Design review of a minibinder against a proteinase inhibitor I42 chagasin domain-containing protein

Target sequence: MKKIFFYLIILFSFSCSFAQNKPTFSVVGNPINKEKLLKNKRLDISKIKVENISNKPIYLVWETVSNTFPKEWDCSMCQHGACQIGIPKGSAFNKLNADQQGFIAIHVIPVNKSGNGIVKFKIYDKANPDYAKILTFEVEVL

Starting binder: NPQEEEDEENAEDAAMYLVMRAAKKRGIKASDKEIKEIVAEVMARLKNYADIDELKRVVDEVVGEL

Backbone model:
């Protein structure tokens, strides 16, 4: 009797933990950003915003899952609070407090190379990686 | 004013990448914190957040003073 009751309490505790896997962030607007520019111009403003929809701080992680940008394009990427040259494999956002928005931004200098390119990022909360989103940047250089 | 707030946010986002590239071009090594501080000075000098050419000039000016 007591051992069976103890096992049911443990199973119930597991179920309660499982029930708290709801999303903690959302994409603000379209997860696909489409940009056009001339080959002698620069893409200076291009971003996709995300928002902490939970009541506590979260730590997002992002990963580059594909990148078809021509090699000639001089790219950089910024995520909430940091920038780097190129499109790296991944990193983490700075902390997002409750209701705070963050972003991923890309910047492209085509260096007179026309073409089309797509970069895709997987983004997820470090504490809840099963709820991932794909953010897509589509760039057409004329 | 929603348009001005959007323009300011866009200018700050662009300034981060512009400051990073301007510092690298000059061989200046700056941490993420230092980049943010330089961006804050850039933003303080801007007269029109929608003017990308002003933003680029101010970035070069601030980074050149380092």

Nothing was measured at the bench; all structures and effects on binding were computed.

Mutant 1. The starting binder received Y17I in helix 1 and K56F in helix 3. Y17 had hydrogen-bonded to target R42 and D44 and touched H107, while K56 had paired with target D44 near the like-charged R42. The predicted call was greatly enhanced binding, and this became the working design. The binder shifted, setting I17 against target S76, C78, C83 and Q84, and F56 against target R42 and L43. Relief of charge repulsion may have helped, but neither mutation was tested alone.

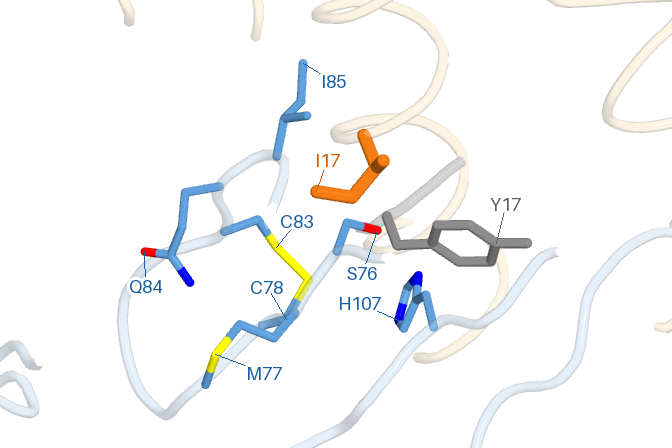
Y17I near target S76, C78, C83 and Q84, with the old side chain gray, the new one orange and target residues blue. Dashes in these pictures mark polar contacts in a single prediction; the text counts only contacts that most of the models share.

Mutant 2. E6Y replaced a helix 1 glutamate that formed salt bridges with target K47 and K49. Predicted affinity declined from the working design, which was kept. Y6 found no lasting contact, suggesting that the lysine pair needed an acidic partner.

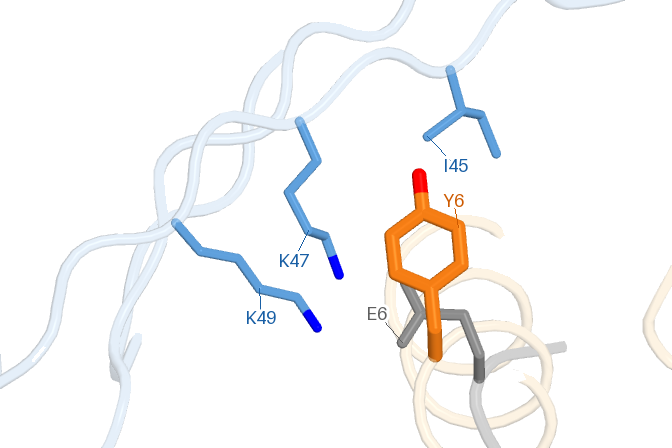
E6Y beside target I45, K47 and K49.

Mutant 3. F56Y added a hydroxyl to the ring lying against target R42 and L43. The modelled grip was looser than before, so F56 stayed. Y56 hydrogen-bonded to the target's R42 backbone but left L43, and binder I52 lost contact with target R42. The new bond apparently did not repay the disturbed packing.

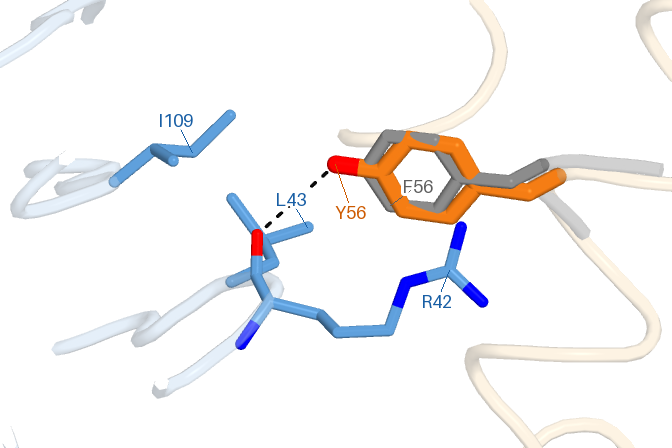
F56Y beside target R42, L43 and I109.

Mutant 4. I17F put an aromatic ring where isoleucine had touched target S76, C78, C83 and Q84. The predicted effect on binding was favorable, and the mutation was carried forward. F17 reached target L43, D74, C75, S76, I85, H107 and I109, while binder R21 and F56 also gained contact with target I109. The larger, flat side chain probably fitted this stretch of strands better.

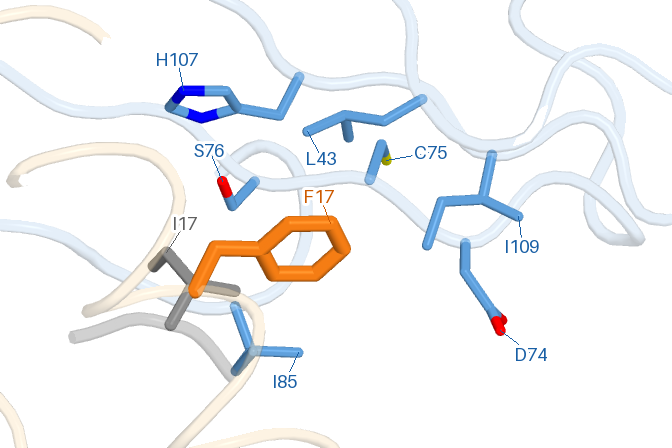
I17F among target L43, D74, I85, H107 and I109.

Mutant 5. D13S, F17Y, I38A and F56W came together. D13 in helix 1 had touched target C78 and F103, F17 the patch around target D74, and F56 target R42, L43 and I109; I38 in helix 2 had no stable partner. The set pushed predicted binding upward, and all four entered the working design. S13 and the binder's A14 backbone hydrogen-bonded to target H107. Y17 kept the ring's packing and bonded to the side chain and backbone of target D74, unlike the starting tyrosine in its earlier pose. W56 lay against target R42 and I109, and A38 stayed out of contact. The added hydrogen bonds were a plausible cause, though no mutation was isolated.

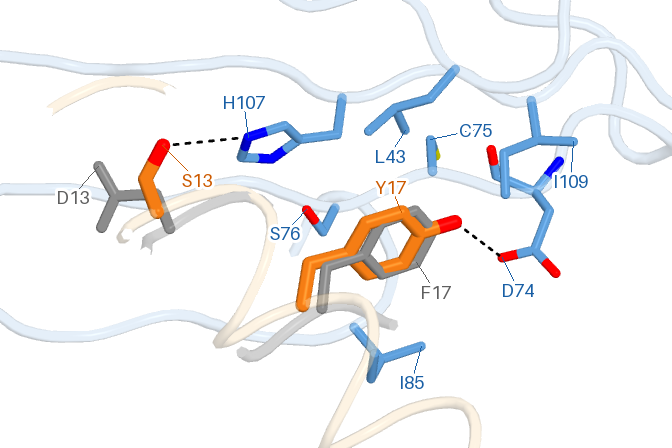
F17Y and D13S near target D74, S76, I85 and H107.

Mutant 6. S13A removed the hydroxyl bonded to target H107, and I52K replaced a helix 3 residue resting on target L43. The model returned severely impaired binding, and neither was kept. A13 only grazed the target, and binder A14 lost its contacts with target I45 and H107. K52 formed a salt bridge with target D44, which seemingly could not offset the lost bonds and packing.

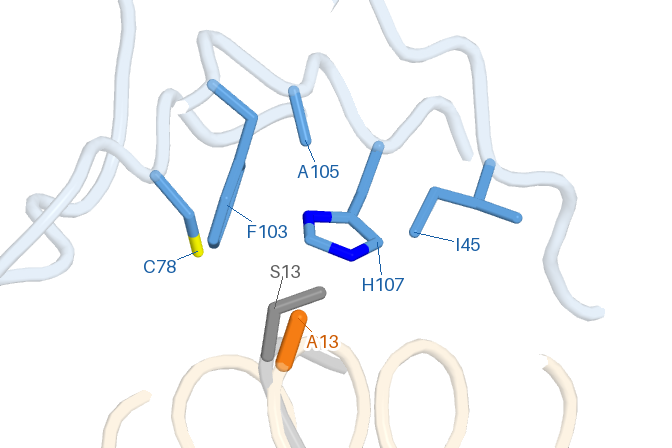
S13A near target I45, C78, F103 and H107.

Mutant 7. D7E changed a helix 1 residue with no regular target contact, and W56E replaced the ring on target R42 and I109. The prediction was reduced binding, leaving the working design unchanged. E7 remained unengaged, while E56 paired with target R42 but lost I109. Ring packing appeared to be worth more here than a complementary charge.

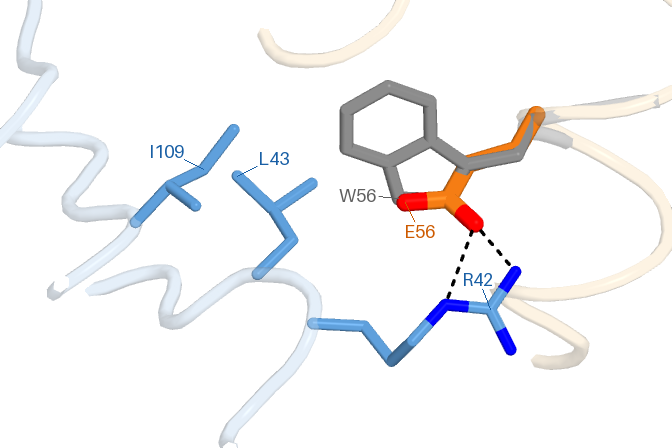
W56E beside target R42, L43 and I109.

Mutant 8. N10Q and R21K in helix 1 joined I52V and W56S in helix 3. On the target, I45 and K47 had met binder N10, D74 and I109 binder R21, L43 binder I52, and R42 and I109 binder W56. Computed affinity fell far below the working design, and the set was dropped. No reliable pose emerged, so the loss could not be traced to particular contacts.

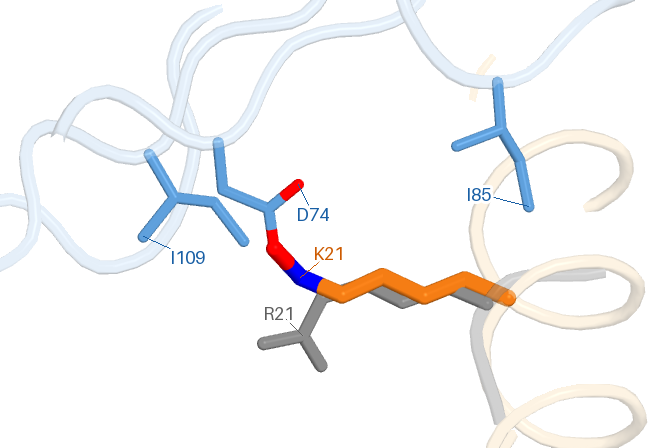
R21K near target D74, I85 and I109.

Mutant 9. I52N exchanged the isoleucine on target L43 for a polar amide. The predicted hold on the target was looser, and I52 was retained. N52 hardly reached target L43, consistent with that leucine preferring a hydrophobic neighbor.

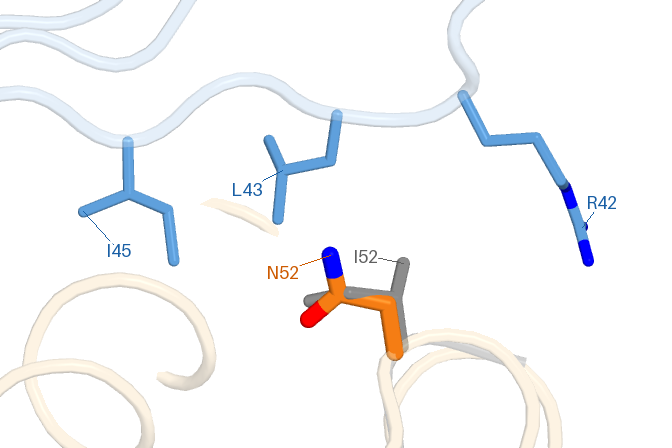
I52N near target R42, L43 and I45.

Mutant 10. R21G removed the side chain that formed a salt bridge with target D74 and leaned on I109. The computed effect was strongly detrimental, so R21 stayed. The binder could not be placed with confidence. Losing the charge pair and packing was a likely cause, although glycine may also have destabilized helix 1.

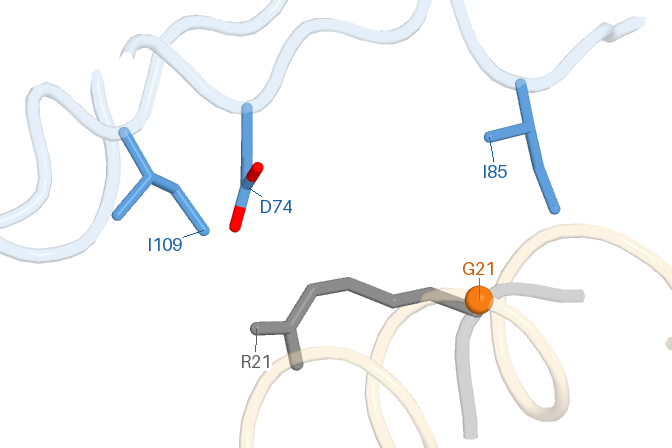
R21G near target D74, I85 and I109.

Mutant 11. E6M, E9R and M16R in helix 1 accompanied D53P in helix 3. E6 had paired with target K47 and K49, E9 with target K47, and D53 with target R42; M16 had rested on target A82 and C83. Together they drove expected binding sharply downward and were discarded. The pose was uncertain. Lost salt bridges, added positive charge and a proline within a helix could each have contributed.

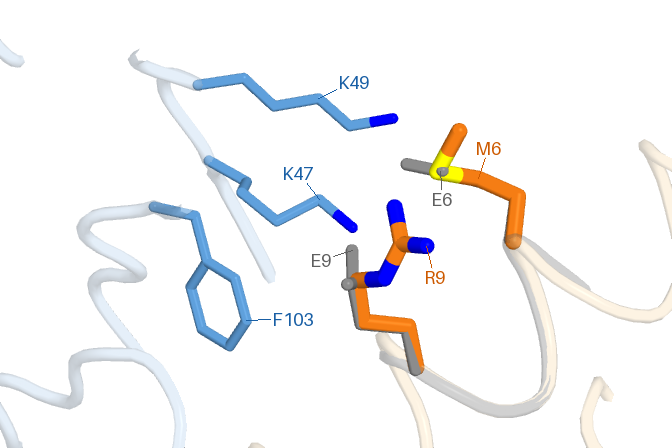
E6M and E9R laid onto the earlier design's pose, near target K47, K49 and F103.

Mutant 12. S13D, Y17F, R45K and W56E were combined. S13 had bonded to target H107, Y17 to target D74, and W56 had covered target R42 and I109; R45 in helix 2 had no persistent contact. The model gave greatly impaired binding, and the working design stood. D13 and F17 still packed but lacked those hydrogen bonds, E56 paired with target R42, and K45 stayed free. Binder N10 and A14 also left target I45. Several losses probably added up.

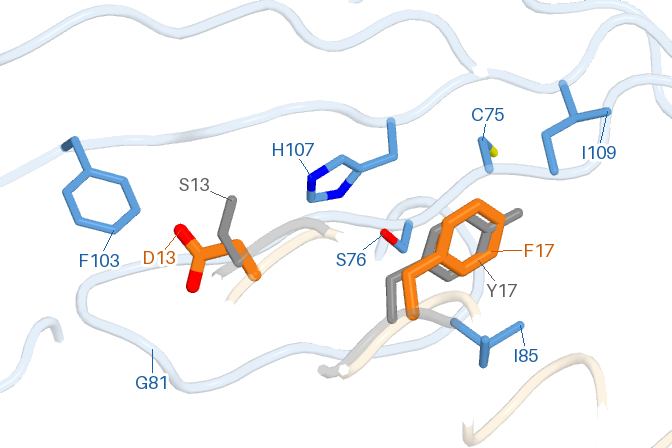
Y17F and S13D near target S76, I85, F103 and H107.

Mutant 13. N10L and S13T altered residues hydrogen-bonded to target K47 and H107, respectively. The predicted verdict was weaker binding, and neither was adopted. L10 touched target I45 and K47 without a hydrogen bond, whereas T13 kept its bond and added contact with target C78. The missing amide was the simpler explanation, but threonine's branching may also have suited the helix poorly.

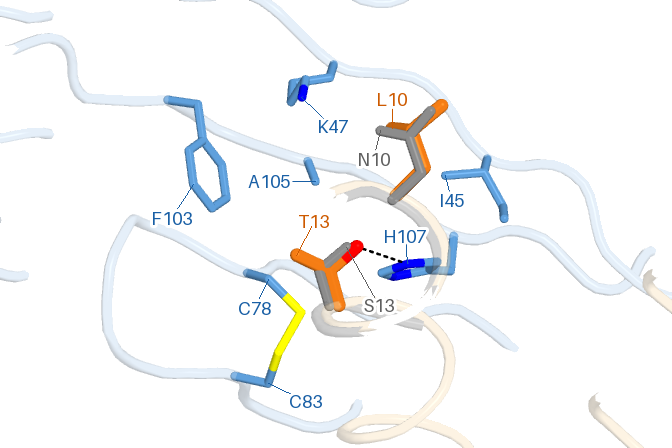
S13T and N10L near target I45, K47, F103 and H107.

Mutant 14. Y17E substituted an acid for the ring that lay among target L43, I85, H107 and I109 and bonded to D74. Modelled affinity dropped steeply from the working design, which kept Y17. No dependable pose was found. Glutamate presumably gave up the ring's packing while bringing negative charge near target D74.

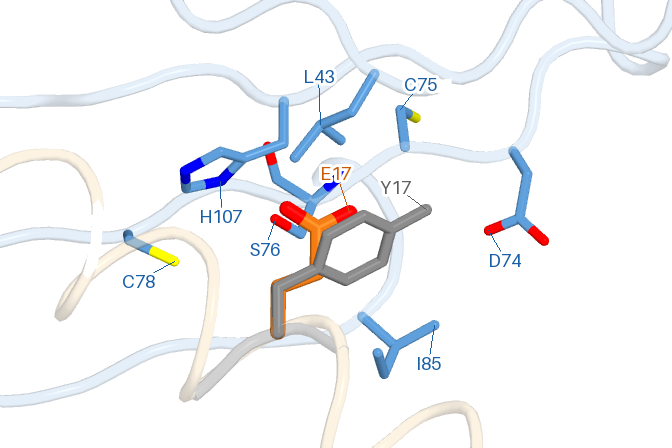
Y17E laid onto the earlier design's pose, near target L43, D74, I85 and H107.

Mutant 15. W56P replaced the tryptophan on target R42 and I109. The expected grip was looser than before, and W56 remained. P56 touched only target R42, and binder D53 lost its salt bridge to that arginine. Reduced packing, distortion of helix 3 or both may have been responsible.

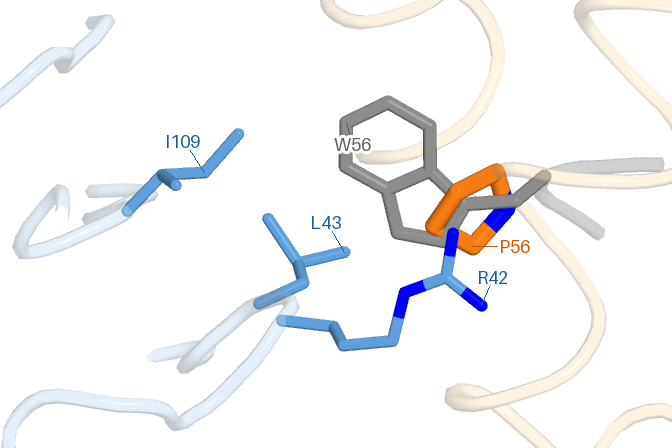
W56P beside target R42, L43 and I109.

Mutant 16. M20Q, D32E, A40K and W56E were made together. M20 in helix 1 had lain against target C83 and I85, and W56 against target R42 and I109; the helix 2 residues had no consistent contacts. The predicted effect was highly detrimental, and none was kept. Q20 retained only target I85, E56 again lost target I109 while pairing with R42, and binder A14 left target I45. E32 and K40 stayed unengaged. The larger decline than in mutant 7 suggested a role for M20, without isolating it.

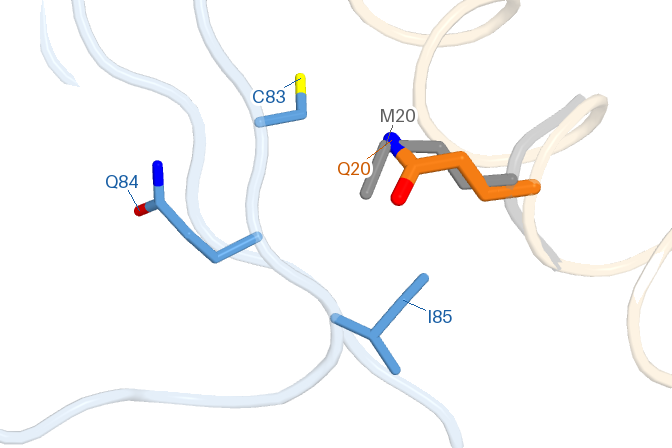
M20Q near target C83, Q84 and I85.

The best design overall was mutant 5, with a confidently modelled interface and far better predicted binding than the start. Its net mutations were D13S, I38A and K56W, since position 17 had returned to tyrosine.

Final binder: NPQEEEDEENAESAAMYLVMRAAKKRGIKASDKEIKEAVAEVMARLKNYADIDELWRVVDEVVGEL

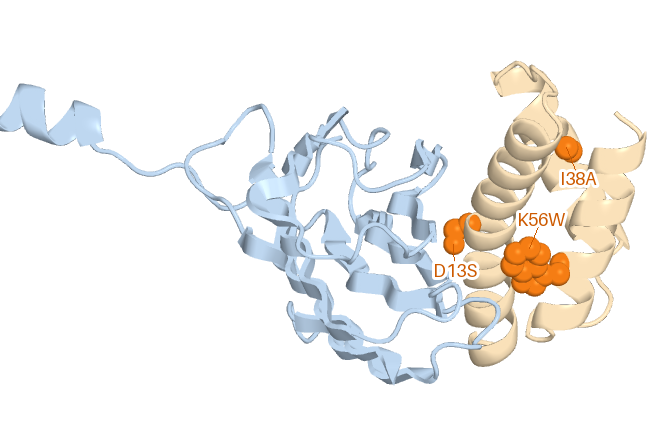
The final complex, with the target pale blue, the binder pale orange and side chains differing from the start as orange spheres.

The predictions favored an interface carried by binder helix 1 and supported by helix 3. At its center, position 17 suited an aromatic ring among target L43, I85, H107 and I109, with tyrosine also bonding to target D74, and binder R21 supplied that aspartate's opposite charge. Helix 3 did best with a hydrophobic residue at 52 against target L43, and tryptophan or phenylalanine at 56 against target R42. Binder position 6 favored an acid facing target K47 and K49.

Evidence from combined mutations, and therefore less certain, supported acids at binder 9 and 53, small hydrogen-bonding side chains at 10 and 13, and methionines at 16 and 20 around target C83. The predictions argued against glutamate at 17, glycine at 21, polar residues at 52, and tyrosine, glutamate or proline at 56. Mutants that traded packing at 52 or 56 for a new salt bridge consistently had weaker predicted binding.